Student: The target is a gamma-butyrobetaine hydroxylase-like N-terminal domain-containing protein from Verrucomicrobiota: MPQLTPTNIQPIGSELAIAWSDGTESYLPLEALRRACPCAACGGEPDVLGRIIRPEVTYTPQSFVLKGFSVVGGYALQPSWADGHGTGLYTFPYLQRLAAEAASGQTP

The starting design is a 65-residue minibinder: SIKEKFQANPEKYVDVIMAFAEEKGGGMSAEEAAEAFFRDNGLENPDDITLYARHFKRLYAKLNS

Predicted complex (target, then binder):
Amino acid sequence: MPQLTPTNIQPIGSELAIAWSDGTESYLPLEALRRACPCAACGGEPDVLGRIIRPEVTYTPQSFVLKGFSVVGGYALQPSWADGHGTGLYTFPYLQRLAAEAASGQTP
Amino acid sequence: SIKEKFQANPEKYVDVIMAFAEEKGGGMSAEEAAEAFFRDNGLENPDDITLYARHFKRLYAKLNS
Repeated sequence: MPQLTPTNIQPIGSELAIAWSDGTESYLPLEALRRACPCAACGGEPDVLGRIIRPEVTYTPQSFVLKGFSVVGGYALQPSWADGHGTGLYTFPYLQRLAAEAASGQTP
Repeated sequence: SIKEKFQANPEKYVDVIMAFAEEKGGGMSAEEAAEAFFRDNGLENPDDITLYARHFKRLYAKLNS
């Protein structure tokens, strides 16, 4: 199966707009994107029993302001947030899953 | 640039874009109005025009739901 890759990524208002290689688009609210950050500090790591232990993350208004982003290695997006956070690598399939959740009304 | 201005505050452009469409005789969908507006205001990259106009269409629909 061909992997979808972004052909255009633009922050627009409070959303990140992504055009994919198959001609479809995704729209990710920036708050939802930030709250779904997959890095260890936000998403946690498995404990010795294999359970994901999620840390409590404290957000400020700047946590949801996007300063910029990079495409990393042709497989992931790395946002940089105004609160100084920038360690999350969002794979393209993960972004698609988040966008599908946002479209179905399951945004936080 | 118009690209950067729209990115910063797209909601600010709803009335502007729809007024632009009315000035041109009307009869445009929200997406068509936005495409024409961005093109008239110097956005040249067709992929950007498409993505921004589709975003505007979505925004307009939300505001009128």

Where do they meet?

Tutor: Mostly on the target's strands, around N8, Q10, I12, E15, A17, E25 and Y27, plus G13 in a loop. The binder's fourth helix supplies D47, D48, L51, Y52, R54, H55 and R58, while F6, Q7 and P10, from its first two helices, gather near target I12 and G13. All structures and outcomes here come from computation, not experiment. We compare each design with the incumbent, the best so far.

Student: What does P10L/Y52Q do?

Tutor: It is expected to hurt. Binder P10 rests on target I12 and G13, while Y52 hydrogen-bonds to target Q10 and lies against I12. The variant has no reliable placement, and either change could be responsible.

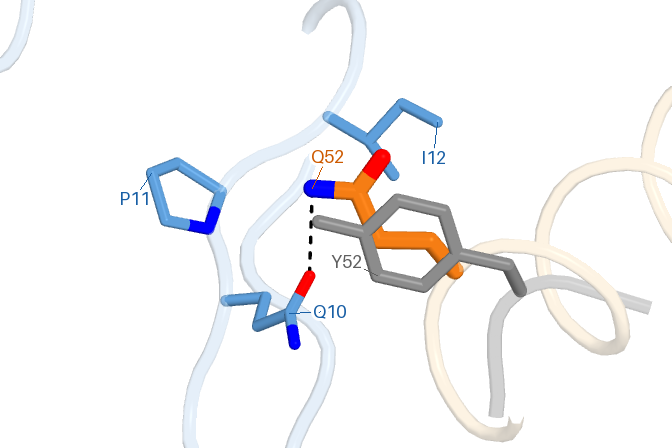
Y52Q beside target Q10, P11 and I12, with the old side chain gray, the new one orange and target residues blue. Each close-up shows one of several predicted models, with close polar atoms joined by dashes; the text counts only contacts that most of the models share.

Student: And D48Q/Y52F?

Tutor: Predicted binding is essentially unchanged. Q48 gives up the hydrogen bond to target N8 and leans on Q10. F52, lacking a hydroxyl, loses its bond to Q10 but still touches Q10 and I12. Neither bond seems indispensable.

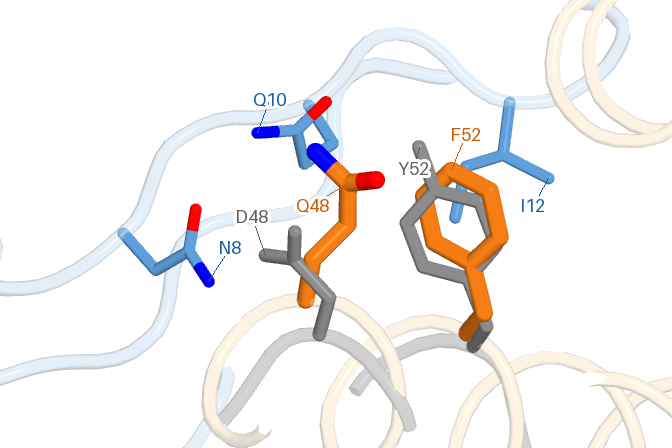
D48Q/Y52F with target N8, Q10 and I12.

Student: What about D48K?

Tutor: Computed binding goes down, and the pose becomes uncertain. Since glutamine is tolerated in the previous pair, the trouble may be lysine's positive charge or length more than the lost bond to target N8.

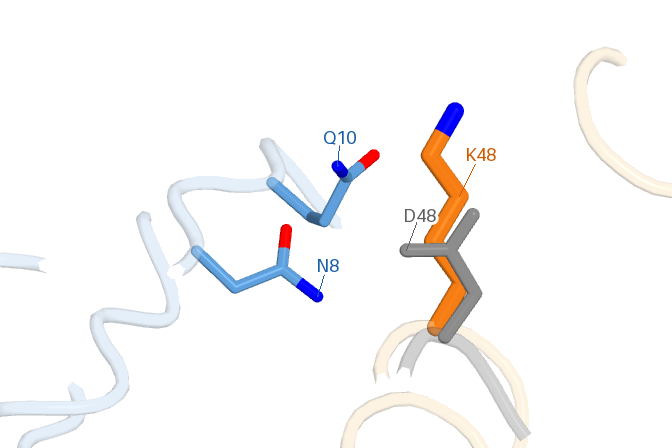
D48K near target N8 and Q10.

Student: How does H55M fare?

Tutor: The predicted effect is neutral. Methionine keeps histidine's contacts with target I12 and Y27 but drops the hydrogen bond to E15. Its greasier side chain may compensate.

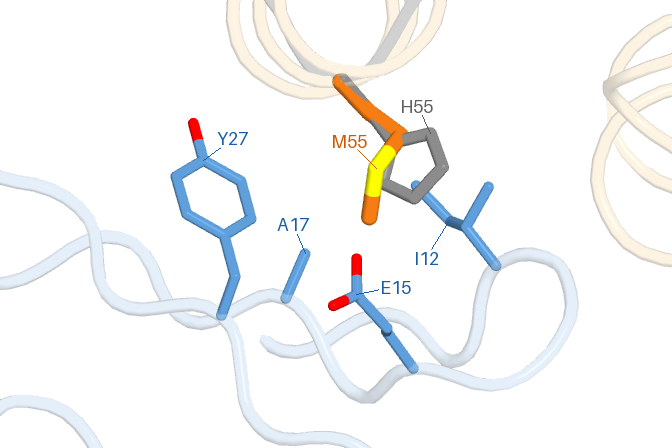
H55M among target I12, E15, A17 and Y27.

Student: And L51A?

Tutor: It is predicted to bind more weakly. Leucine covers target N8, Q10 and A17, whereas the alanine variant finds no dependable pose. A lone methyl group probably leaves that surface unfilled.

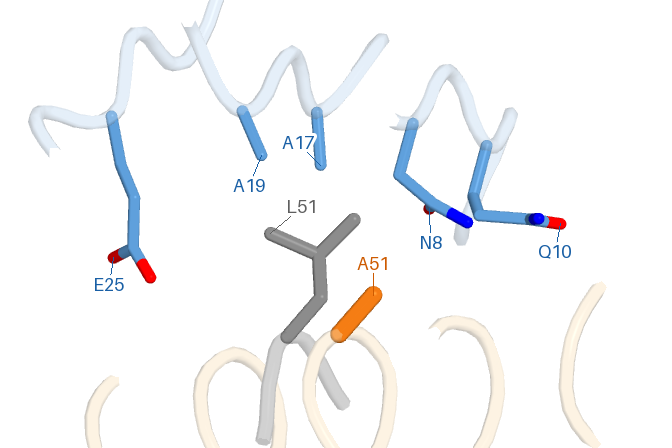
L51A facing target N8, Q10, A17 and A19.

Student: What happens with Y52G/R58S?

Tutor: Computed binding stays about level. G52 only grazes target I12, and S58 still meets Y27 but loses arginine's salt bridge to E15. The contacts don't explain why so much can go at no apparent cost.

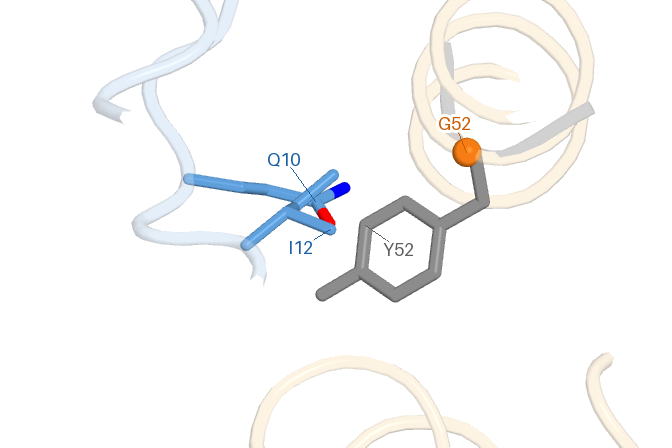
Y52G beside target Q10 and I12.

Student: And Y52H/R54K?

Tutor: Predicted binding is greatly improved, making this the incumbent. H52 lies against target Q10 and I12 without tyrosine's hydrogen bond, and K54 keeps arginine's salt bridge to E25. Binder Q7 gains contact with I12. The smaller side chains may let the helices settle closer, but neither change can be credited alone.

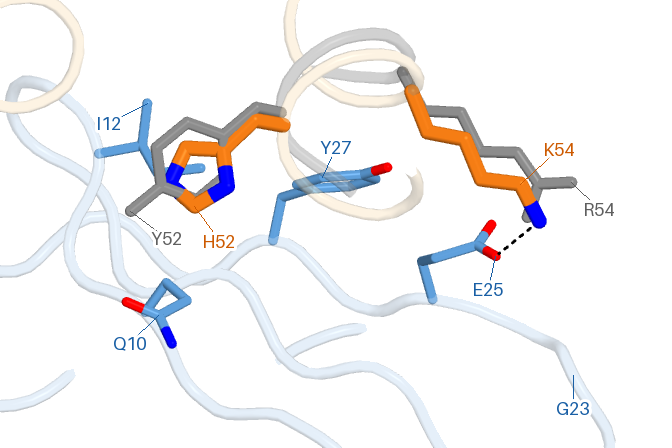
Y52H/R54K with target Q10, I12, E25 and Y27.

Student: What does F20W/T50S do?

Tutor: It is expected to help, and both changes carry forward. Neither position, in the second and fourth helices respectively, touches the target consistently before or after. Binder L51 now also reaches target A19, so a subtle repositioning may be involved.

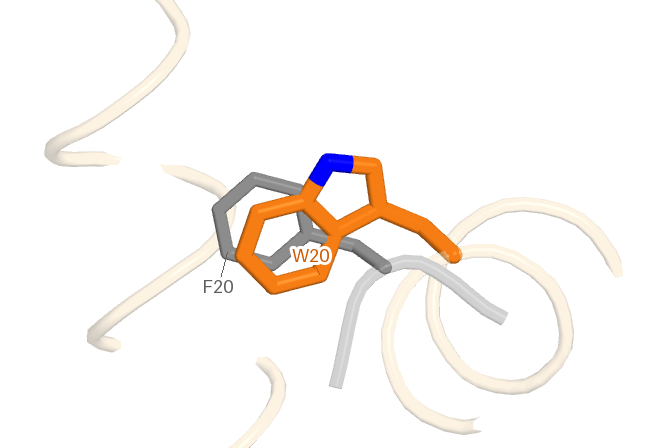
F20W, with no target residue close enough to be drawn.

Student: How about H55F?

Tutor: Computed binding goes up, and F55 joins the incumbent. It exchanges the hydrogen bond to target E15 for packing against that residue and keeps I12 and Y27. A larger, nonpolar ring plausibly suits the patch formed by that isoleucine and tyrosine.

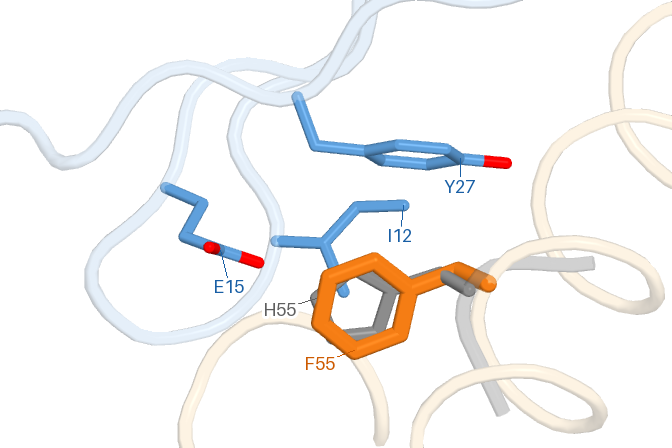
H55F against target I12, E15 and Y27.

Student: And Q7N/L51F?

Tutor: The predicted effect is negative. The shorter N7 keeps its bonds to target Q10 and G13 but loses P11, including a hydrogen bond to its backbone. F51 adds contact with I18, and F55 with A17. However, binder D47 loses its backbone bond to N8, and H52 trades its packing on Q10 and I12 for a hydrogen bond to Q10. The bulky ring may displace its neighbours, though N7 could equally be the cause.

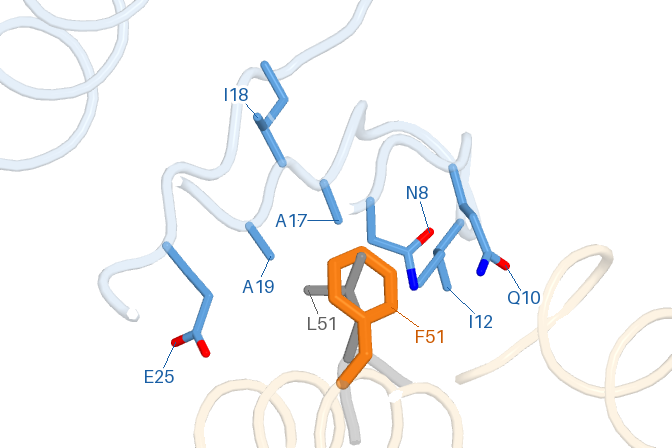
L51F among target N8, Q10, A17, I18 and A19.

Student: What about F55Y?

Tutor: Predicted binding is roughly unchanged, so F55 stays. Tyrosine touches the same three target residues and adds a hydrogen bond to E15. That bond may only repay the cost of taking its polar groups out of water.

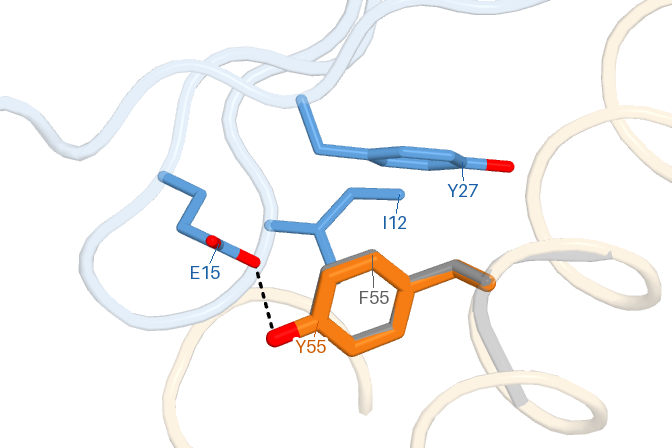
F55Y with target I12, E15 and Y27.

Student: And K54L?

Tutor: It is predicted to bind far more weakly, with no trustworthy pose. Lysine lies along target E25 and pairs with its negative charge, a pairing leucine cannot make.

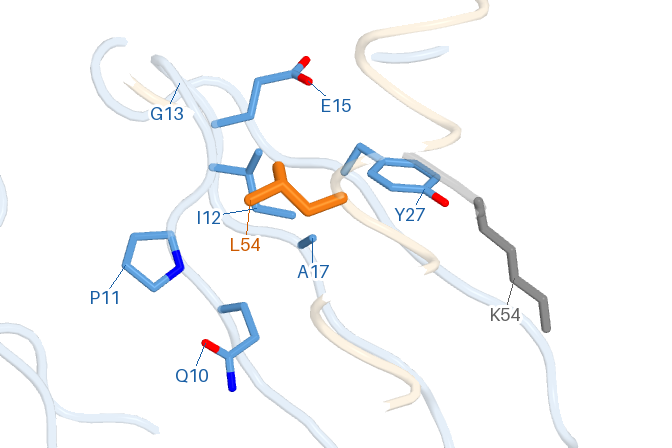
K54L laid onto the earlier design's pose, with target residues including E15, A17 and Y27.

Student: How does D48L/L51Y fare?

Tutor: Computed binding drops sharply, and the placement is unresolved. In the incumbent, D48 hydrogen-bonds to target N8 and Q10, which leucine's side chain cannot do. Tyrosine may also crowd the space L51 fills over A17 and A19. We can't separate the two effects.

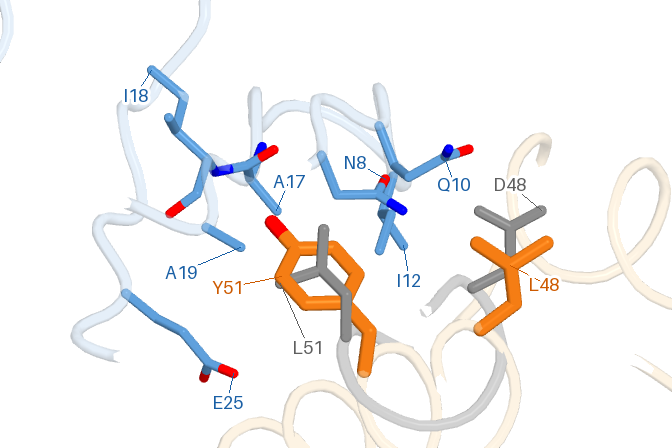
D48L/L51Y near target N8, Q10, A17 and A19.

Student: And Q7E/R58L?

Tutor: That pair is expected to hurt badly, and no firm pose emerges. Q7 hydrogen-bonds to target Q10 and the backbone of P11, and glutamate lacks its donor group. L58 cannot form the salt bridge to E15. The earlier tolerance of R58S casts suspicion on E7, but that involves another side chain and background.

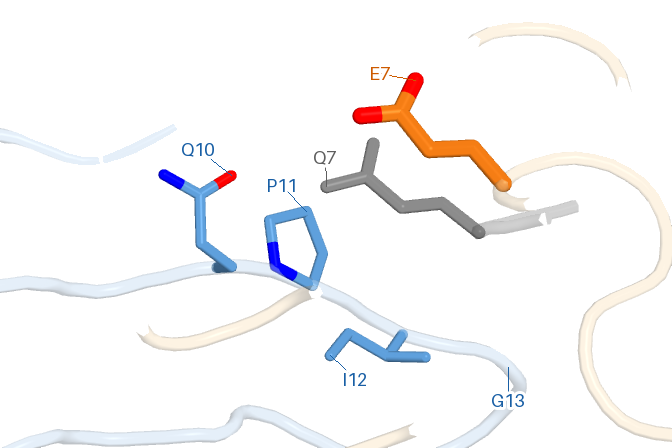
Q7E laid onto the earlier design's pose, beside target Q10, P11, I12 and G13.

Student: What does K54G do?

Tutor: Predicted binding is greatly reduced. Glycine loses hold of target E25 and the binder shifts, pulling its P10 off I12 and breaking D47's backbone bond to N8. Glycine can also loosen a helix, but leucine's similar outcome suggests the salt bridge is an anchor.

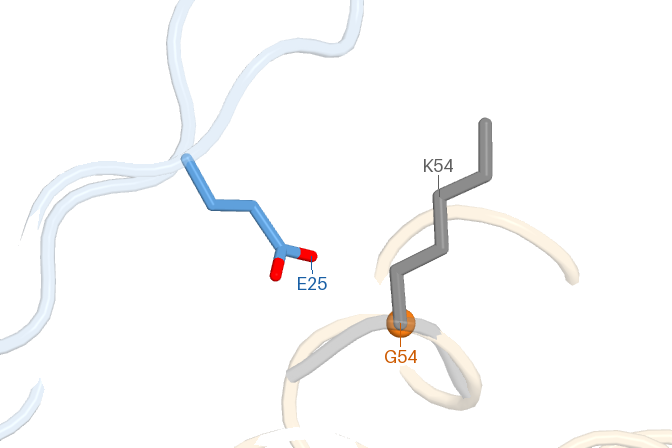
K54G and target E25, with the old binder laid onto the new pose.

Student: And Q7W/H52T?

Tutor: The predicted effect is strongly negative, with no credible pose. Tryptophan may be too large for Q7's place along target Q10 to G13, and threonine removes the ring lying on Q10 and I12. Position 52 accepts even glycine in an earlier design, so W7 is the likelier cause, though that is an inference.

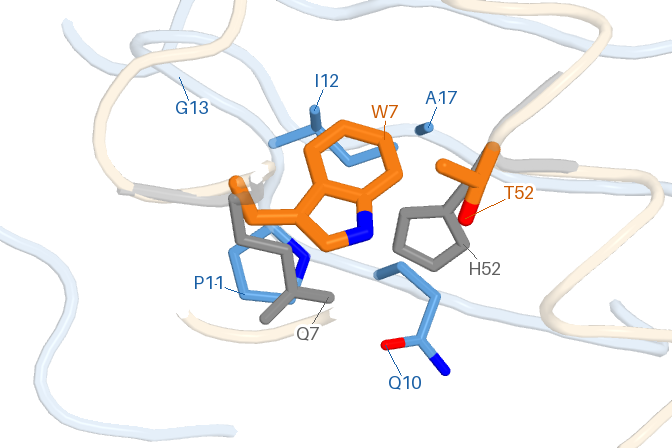
Q7W/H52T laid onto the earlier design's pose, near target Q10, P11, I12 and G13.

Student: What about Q7K/F55L?

Tutor: Computed binding falls steeply, and the model cannot place the binder with confidence. Lysine replaces a neutral amide that both donates and accepts hydrogen bonds, while leucine removes the ring against target I12 and Y27. Either could matter.

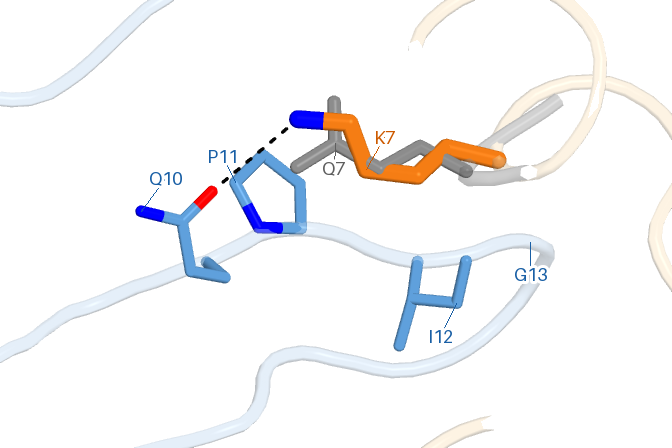
Q7K beside target Q10, P11, I12 and G13.

Student: And F55M?

Tutor: It is predicted to bind more weakly. Methionine touches the same target residues, I12, E15 and Y27, so the difference probably lies in how well a flat, rigid ring covers them. That fits methionine matching histidine earlier, and phenylalanine surpassing histidine.

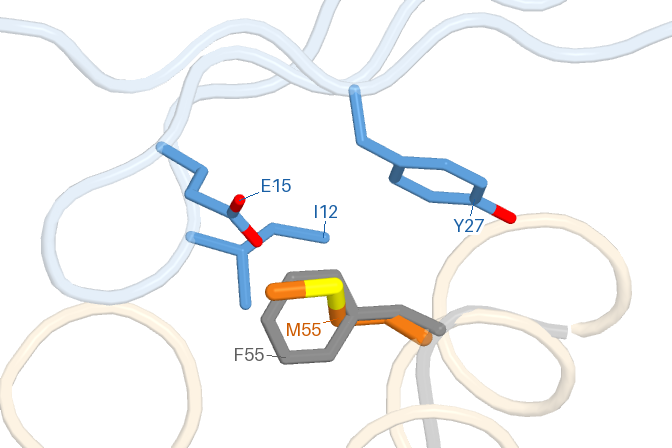
F55M against target I12, E15 and Y27.

Student: Which design comes out best?

Tutor: The one carrying F20W/T50S/Y52H/R54K/H55F: SIKEKFQANPEKYVDVIMAWAEEKGGGMSAEEAAEAFFRDNGLENPDDISLHAKFFKRLYAKLNS

It is predicted to bind far more tightly than the start. Its modelled interface is confident and also includes a hydrogen bond from binder K3 to target Q10.

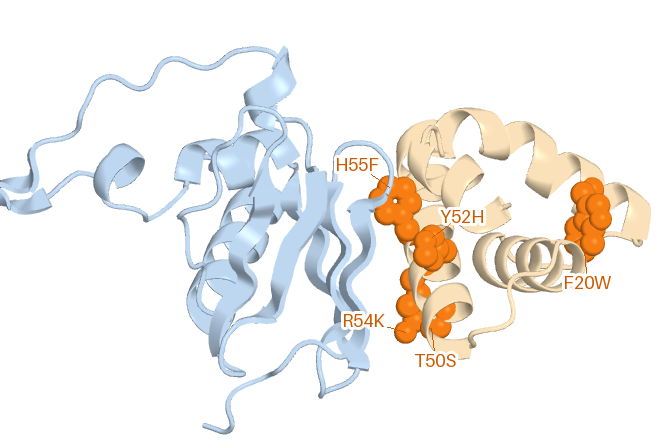
The final complex, with the target pale blue, the binder pale orange and side chains that differ from the start as orange spheres.

Student: So what does this target want from a binder?

Tutor: The predictions favor a positive side chain at binder position 54 facing target E25, a six-membered aromatic ring at 55 over I12 and Y27, and leucine at 51 over N8, Q10, A17 and A19. They favor keeping Q7 along target Q10 to G13, although every replacement comes paired with another change. Position 48 does well with aspartate or glutamine near N8 and Q10. Positions 52 and 58 seem more forgiving, and the support for H52 is shared with K54, just as W20's is with S50.

The predictions argue against removing the charge at 54, lysine at 48, alanine at 51 and methionine in place of F55, and less certainly against aromatic bulk at 51. An extra hydrogen bond to target E15 brings no predicted gain by itself.